# Mutating a minibinder against a Pseudomonas phage tail protein

Target, a phage tail protein from Pseudomonas: MNTVISARNPRWSDLAHTSIVLSVIFEETKDIFGEVSFGASAHDPEPHGVDLFNRAVAGEFGEILEPTEQMVQAQVMCQRGIYSAEVTARINELVAALDMLQDAVTLGMATDDQRKSLPAVKAELDALRLYRVQLAQLETLPGYPMSFDWPVPPATPFVYVKPSAAPLLSIGVSEDELPKP

Starting binder: SDFKFKEDSFFDLGGIMEEFKEASKVLKDYIKKHGLSKEKAEKLFEALMDIMYHWLLVYESFLQ

In silico complex, binder last:
């Protein structure tokens, strides 16, 4: 826990006002770092973080500025990366499932459920690929980066049913006995 | 020293880690220069870790 000597220049970290960034001098590090950028929140796990947040909101350090456009754009890029990674992982899962289903059809070994699954897998995959492109094109949206509508992630209705033990590899194996995604 | 943390480091994990590396280097040089005891050095690193932990909290607070 650090001892606050002084704080100034409060700025909201984000447009939802979840945290406040301040320029702070701590007794422990004043001779080494001097003034440091420090983030504080209402539910900070450290007493000095909660104290700084409450004092800033009370107006002790003056007007709390909004995040800069550069700050907001950096956050959007970070969040885009997370969403893109998540959708890419789901796409890869569906590509593998589609490959298996198509192999079964080509070999004349597809079950009725496997054949019925193909249109749904293809539809979800198409929607996910569209969404991923939309994420790559956020910069083209009206109001980007300060106020824009995020692309809506598509539904992911397909559930991959993992093969069970050999005597139970029929399509009749209960989904309740298999882990869900 | 006049080392100053960058405000935008809170919004990029790579940036947070780079600032931690640089701050650690400054702290190590300070400890060596002033011949600080192991106990004093540990307290300074704990203080740095508190600062860096709060950067991570800000970073996490705006992610979904």
């Amino acid at each position: 826990m650090n001892t606050v000597i002084s704080a100034r220049n409060p700025r909201w970290s984000d447009l939802a006002h979840t945290s406040i960034v301040l320029s702070v001098i701590f007794e422990e590090t004043k001779d080494i770092f001097g003034e440091v950028s420090f983030g504080a929140s209402a539910h900070d796990p450290e007493p000095h973080g909660v104290d700084l947040f409450n004092r800033a909101v009370a107006g002790e350090f003056g007007e709390i500025l909004e995040p800069t456009e550069q700050m907001v754009q950096a956050q959007v890029m970070c969040q885009r990366g997370i969403y893109s990674a998540e959708v890419t992982a789901r796409i890869n899962e569906l590509v593998a499932a589609l490959d298996m289903l198509q192999d079964a059809v080509t070999l004349g070994m597809a079950t009725d459920d496997q054949r019925k699954s193909l249109p749904a897998v293809k539809a979800e995959l198409d929607a996910l690929r569209l969404y991923r492109v939309q994420l790559a094109q956020l910069e083209t949206l009206p109001g980007y980066p300060m106020s824009f509508d995020w692309p809506v992630p598509p539904a992911t209705p397909f559930v991959y049913v993992k093969p069970s033990a050999a005597p139970l590899l029929s399509i009749g194996v209960s989904e309740d006995e298999l882990p869900k995604p | 020293s006049d080392f100053k943390f960058k405000e935008d480091s809170f919004f990029d994990l790579g940036g947070i880690m780079e600032e931690f590396k640089e701050a650690s280097k400054v702290l190590k040089d300070y400890i060596k220069k002033h011949g600080l005891s192991k106990e004093k050095a540990e307290k300074l690193f704990e203080a740095l870790m508190d600062i860096m932990y709060h950067w991570l909290l800000v970073y996490e607070s705006f992610l979904q």

All structures and outcomes here come from computation, not from measurement.

## Methionine in place of Tyr30, glutamate in place of Tyr53

Binder Tyr30, in the first helix, rests against target Ile32, while Tyr53, in the second, meets target Pro45. When both mutations are introduced, the predicted complex is far weaker than that of the reference, meaning the best design so far.

Met30 only grazes Ile32, Glu53 finds no lasting partner, and binder Val26 and Leu27 lose their contacts with target Phe33 and Ile32. A loosened hydrophobic patch is a plausible cause, though neither mutation is tested alone.

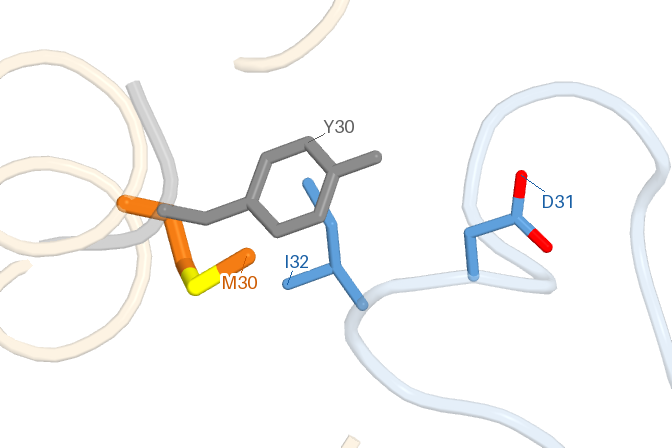
Methionine (orange) in place of Tyr30 (gray), with target Asp31 and Ile32 (blue). These views use one predicted model apiece and draw its polar contacts as dashes; the text counts only contacts that most of the models share.

## Tyrosine in place of His54, arginine in place of Phe62

In the second helix, binder His54 hydrogen-bonds to target Asp44 and touches Phe38, Gly39 and Glu46. Binder Phe62 lies against target Asp14 and Gln75. This pair of mutations is a large loss for predicted binding.

Tyr54 bonds instead to the backbone of target Glu46, while Arg62 keeps the old partners and adds Ser13. The longer tyrosine may fit poorly where histidine reaches Asp44, but arginine could also contribute.

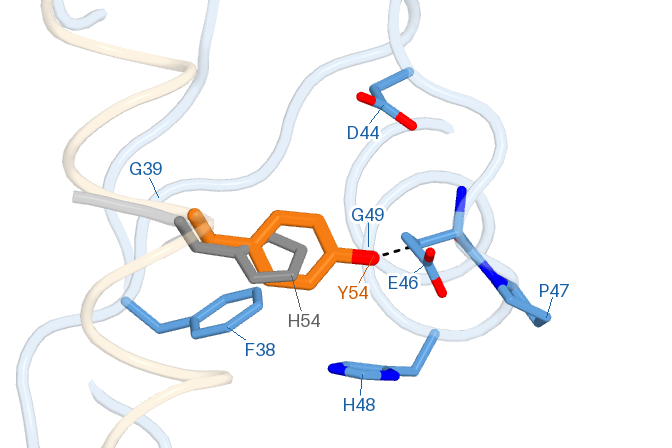
Tyrosine in place of His54, with target Phe38, Gly39, Asp44, Glu46 and His48.

## Tyrosine in place of Phe62

This candidate only adds a hydroxyl to the binder ring beside target Asp14 and Gln75. As a result, predicted affinity roughly holds.

Tyr62 keeps Gln75 and trades Asp14 for Cys78, suggesting room for the ring to shift.

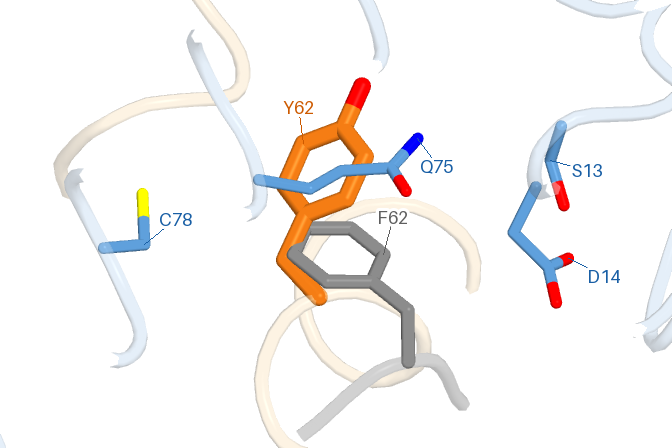
Tyrosine in place of Phe62, with target Ser13, Asp14, Gln75 and Cys78.

## Methionine in place of Phe10, leucine in place of Trp55

Binder Phe10, in the opening loop, touches Val21 and Ser37 on the target's strands, and binder Trp55 hydrogen-bonds to the Ser37 backbone. The candidate is predicted to perform about on par with the reference.

Met10 retains Val21, and Leu55 contacts Ser37 without a hydrogen bond. Neither aromatic ring appears essential.

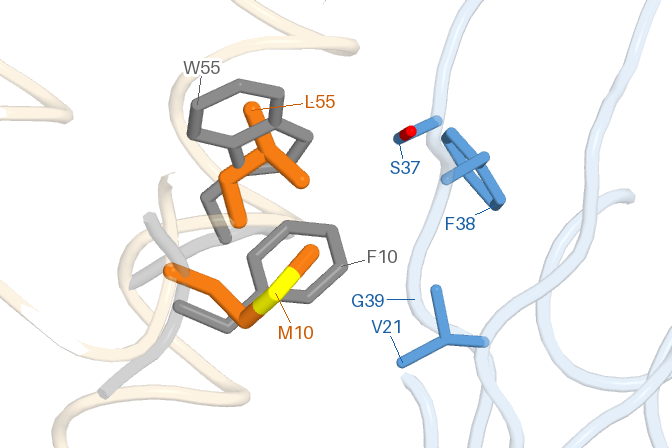
Methionine in place of Phe10 and leucine in place of Trp55, with target Val21 and Ser37.

## Tyrosine in place of Phe3, tryptophan in place of Leu44

Binder Phe3, in the loop, touches target Phe33, and Leu44, in the second helix, touches neighboring Ile32. With these mutations introduced, modelled affinity falls sharply.

Both contacts survive, and Trp44 adds a hydrogen bond to the backbone of target Glu28, so the contacts do not explain the fall.

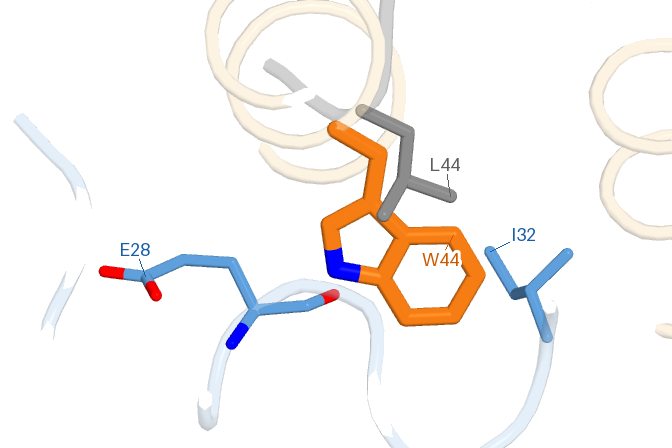
Tryptophan in place of Leu44, with target Glu28 and Ile32.

## Aspartate in place of Phe11, leucine in place of Tyr30

The binder's loop residue Phe11 sits against target Ser13 and the helical residues Met71, Ala74 and Gln75, while binder Tyr30 covers target Ile32. Predicted affinity following these mutations turns out far lower.

The binder cannot be placed reliably, so its new contacts are unknown. A charge beside Met71 and Ala74 could be costly, as could losing Tyr30 again.

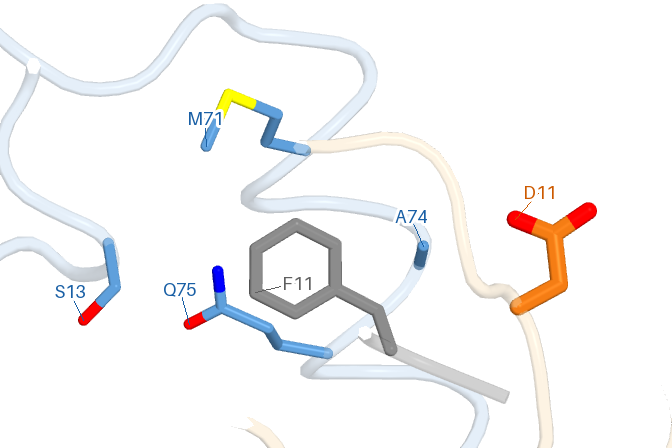
Aspartate in place of Phe11, laid onto the earlier pose, with target Ser13, Met71, Ala74 and Gln75.

## Histidine in place of Phe11, phenylalanine in place of Trp55

These mutations exchange the binder rings facing the target's Met71 helix and its Ser37 backbone. When they are introduced, the predicted complex is weaker.

His11 hydrogen-bonds to target Gln75, and Phe55 touches Ser37 without bonding. Leu55 also lacks that bond in a neutral candidate, so the polar histidine is a suspect, though not an isolated one.

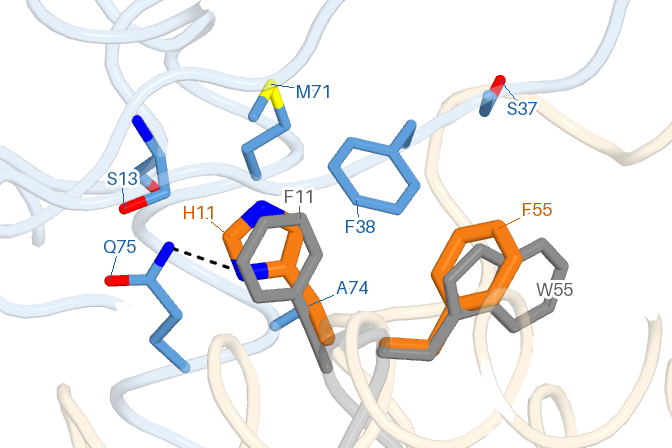
Histidine in place of Phe11 and phenylalanine in place of Trp55, with target Ser37, Met71, Ala74 and Gln75.

## Methionine in place of Phe11

A flexible, nonpolar chain replaces the binder ring touching target Ser13, Met71, Ala74 and Gln75. The mutation is essentially neutral for predicted binding.

Met11 keeps only Met71 and Ala74, and binder Phe10 moves from target Ser37 to Met71. The loop seems able to adjust.

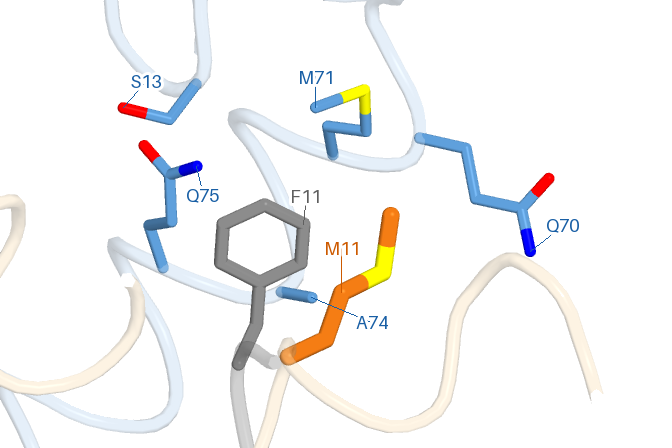
Methionine in place of Phe11, with target Ser13, Met71, Ala74 and Gln75.

## Glutamine in place of Lys4, lysine in place of Trp55

Binder Lys4, in the loop, lies near target Arg8, another positive charge, while binder Trp55 bonds to the target's Ser37 backbone. As a result of these mutations, predicted affinity increases, and this candidate becomes the reference.

Gln4 makes no persistent contact, and Lys55 merely brushes Ser37. Relief of charge repulsion is a reasonable explanation, although the two effects cannot be separated.

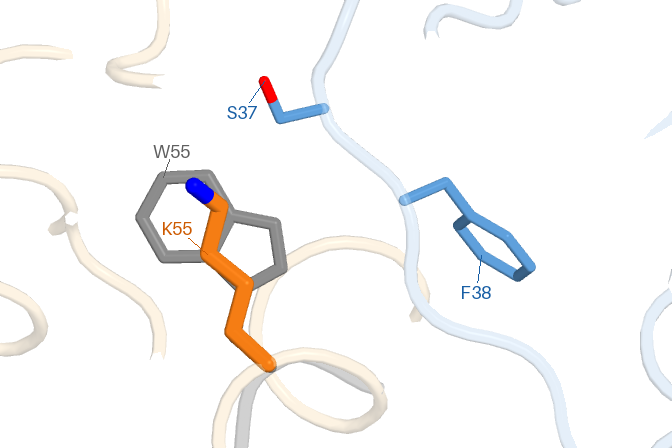
Lysine in place of Trp55, with target Ser37 and Phe38.

## Tyrosine in place of Phe62, alongside Gln4 and Lys55

In this reference, binder Phe62 touches target Ser13, Asp14 and Gln75. The tyrosine candidate is predicted to perform much like the reference.

Tyr62 keeps these partners and hydrogen-bonds to the Ser13 backbone. That bond may only repay the cost of displacing water.

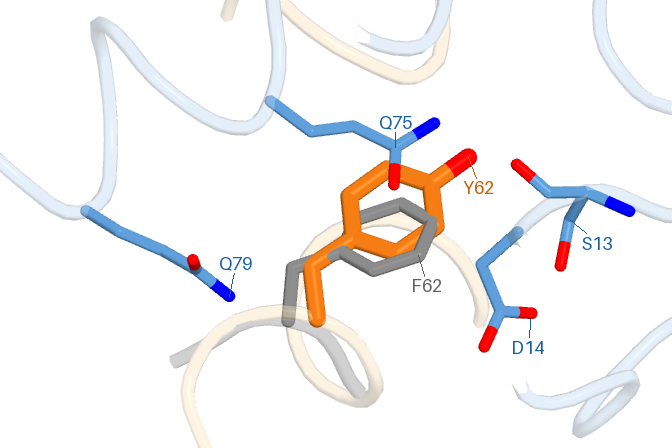
Tyrosine in place of Phe62, with target Ser13, Asp14, Gln75 and Gln79.

## Glycine in place of Phe11

This mutation removes the binder side chain lying against target Ser13, Met71, Ala74 and Gln75. With glycine introduced, modelled affinity holds about steady.

Gly11 only skims target Ala74, Gln75 and Cys78. Despite its contacts, phenylalanine apparently brings little net benefit.

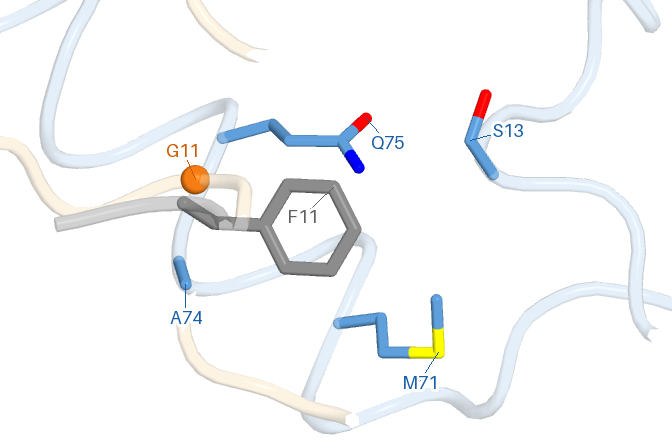
Glycine in place of Phe11, with target Ser13, Met71, Ala74 and Gln75.

## Leucine in place of Phe11

Here a branched, nonpolar side chain replaces the same binder ring beside the target's Met71 helix. Predicted affinity following the mutation turns out higher, and Leu11 joins Gln4 and Lys55 in the reference.

Leu11 touches target Met71, Ala74 and Gln75. Binder Phe10 leaves target Ser37, Phe38 and Gly39, while binder Glu7 gains a salt bridge to target Arg11. Since methionine and glycine bring no gain, leucine's particular shape may let the loop settle more favorably.

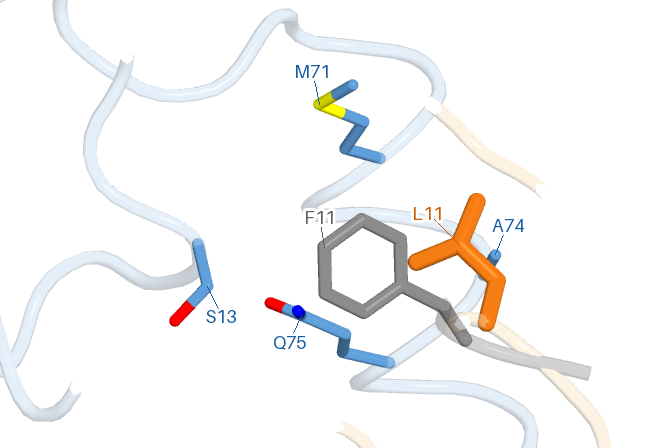
Leucine in place of Phe11, with target Ser13, Met71, Ala74 and Gln75.

## Phenylalanine in place of Tyr53

Binder Tyr53 now makes only glancing contact with target Pro45. When its hydroxyl is removed, the predicted complex is scarcely different.

Phe53 is equally peripheral, so the hydroxyl probably contributes little.

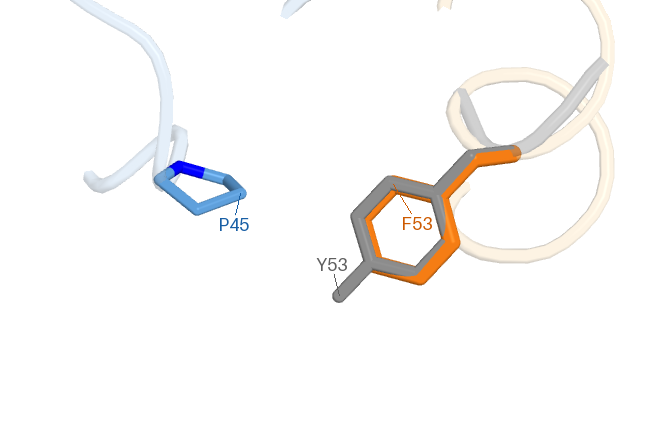
Phenylalanine in place of Tyr53, with target Pro45.

## Lysine in place of Phe5, asparagine in place of Lys6

In the binder's loop, Phe5 nestles against target Phe33, Val36 and Ser37, whereas Lys6 just brushes Ser37. These mutations are a loss for predicted binding.

Neither new residue keeps a stable contact. Phe5 has more to lose, and charged lysine is a poor substitute on a hydrophobic surface, making this the likelier cause.

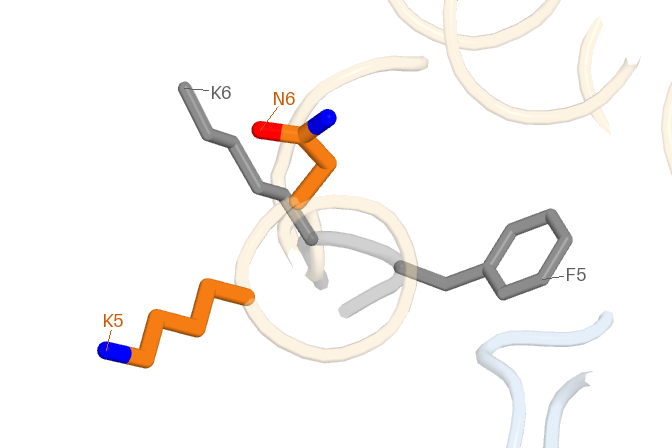
Lysine in place of Phe5 and asparagine in place of Lys6, with the old binder laid onto the new pose and no target residue near enough to draw.

## Valine in place of Phe62

Binder Phe62 now contacts target Asp14, Gln75 and Cys78. As a result of shrinking it to valine, predicted affinity stays about level.

Val62 touches Ser13, Asp14 and Gln75, while binder Tyr59 loses target Cys78. This largely polar site seems not to require a ring.

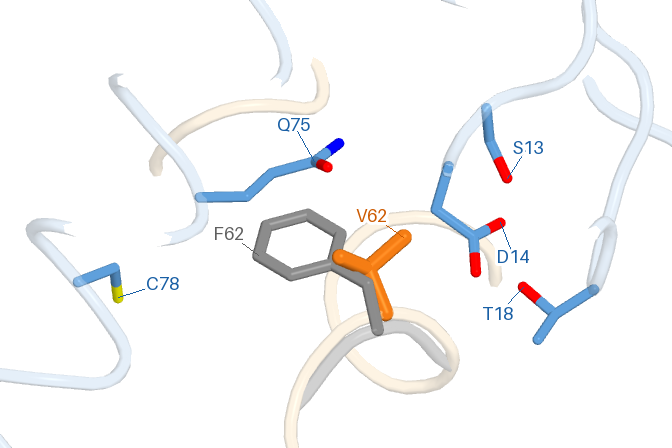
Valine in place of Phe62, with target Ser13, Asp14, Gln75 and Cys78.

## Arginine in place of Leu57, arginine in place of Ser61

Along the second helix, binder Leu57 touches target Pro45, and Ser61 hydrogen-bonds to target Thr18 and Ser19. The candidate is predicted to perform about as well as the reference.

Arg57 keeps Pro45, while Arg61 gives up the hydrogen bonds and meets target Ser41. Neither forms a salt bridge, which may explain the lack of gain.

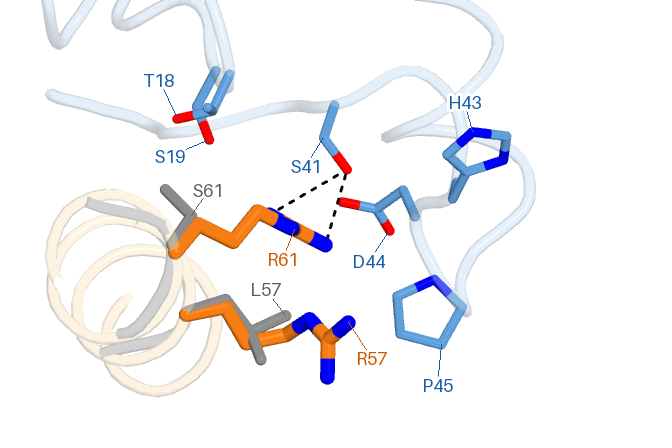
Arginine in place of both Leu57 and Ser61, with target Thr18, Ser19, Ser41 and Pro45.

## The resulting design

The best design carries glutamine in place of Lys4, leucine in place of Phe11 and lysine in place of Trp55. It is predicted to bind far better than the starting binder, with a confidently modelled interface.

Final binder: SDFQFKEDSFLDLGGIMEEFKEASKVLKDYIKKHGLSKEKAEKLFEALMDIMYHKLLVYESFLQ

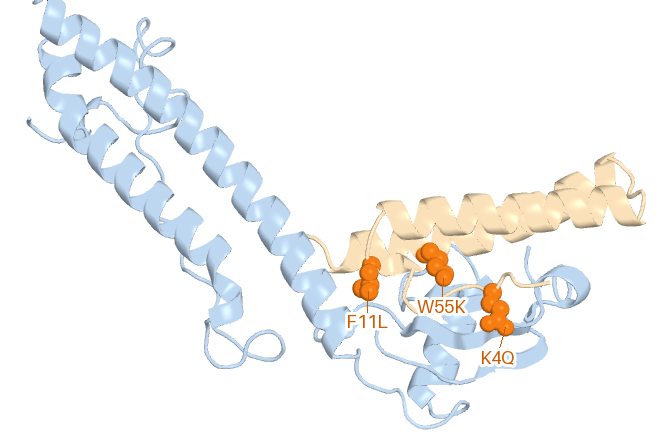
The final complex, with the target pale blue, the binder pale orange and the mutated side chains as orange spheres.

## What this target wants

The predictions favor hydrophobic cover for target Ile32, Phe33 and Val36, supplied by binder Phe3, Phe5, Val26, Leu27, Tyr30, Leu44, Leu48 and Ile51. They also favor keeping binder His54, with its hydrogen bond to target Asp44. Candidates altering positions 3, 5, 30, 44 or 54 all fare worse, though each carries two mutations.

At binder position 11, leucine is the preferred partner for target Met71 and Ala74, and it brings with it the salt bridge from binder Glu7 to target Arg11. Neutral Gln4 near target Arg8 and Lys55 beside target Ser37 are favored as a pair. Position 62 accepts phenylalanine, tyrosine or valine, and positions 57 and 61 tolerate arginine.

The predictions caution against disturbing the hydrophobic patch and, more tentatively, against aspartate or histidine at binder position 11. They give no reason to prize an added hydrogen bond for its own sake.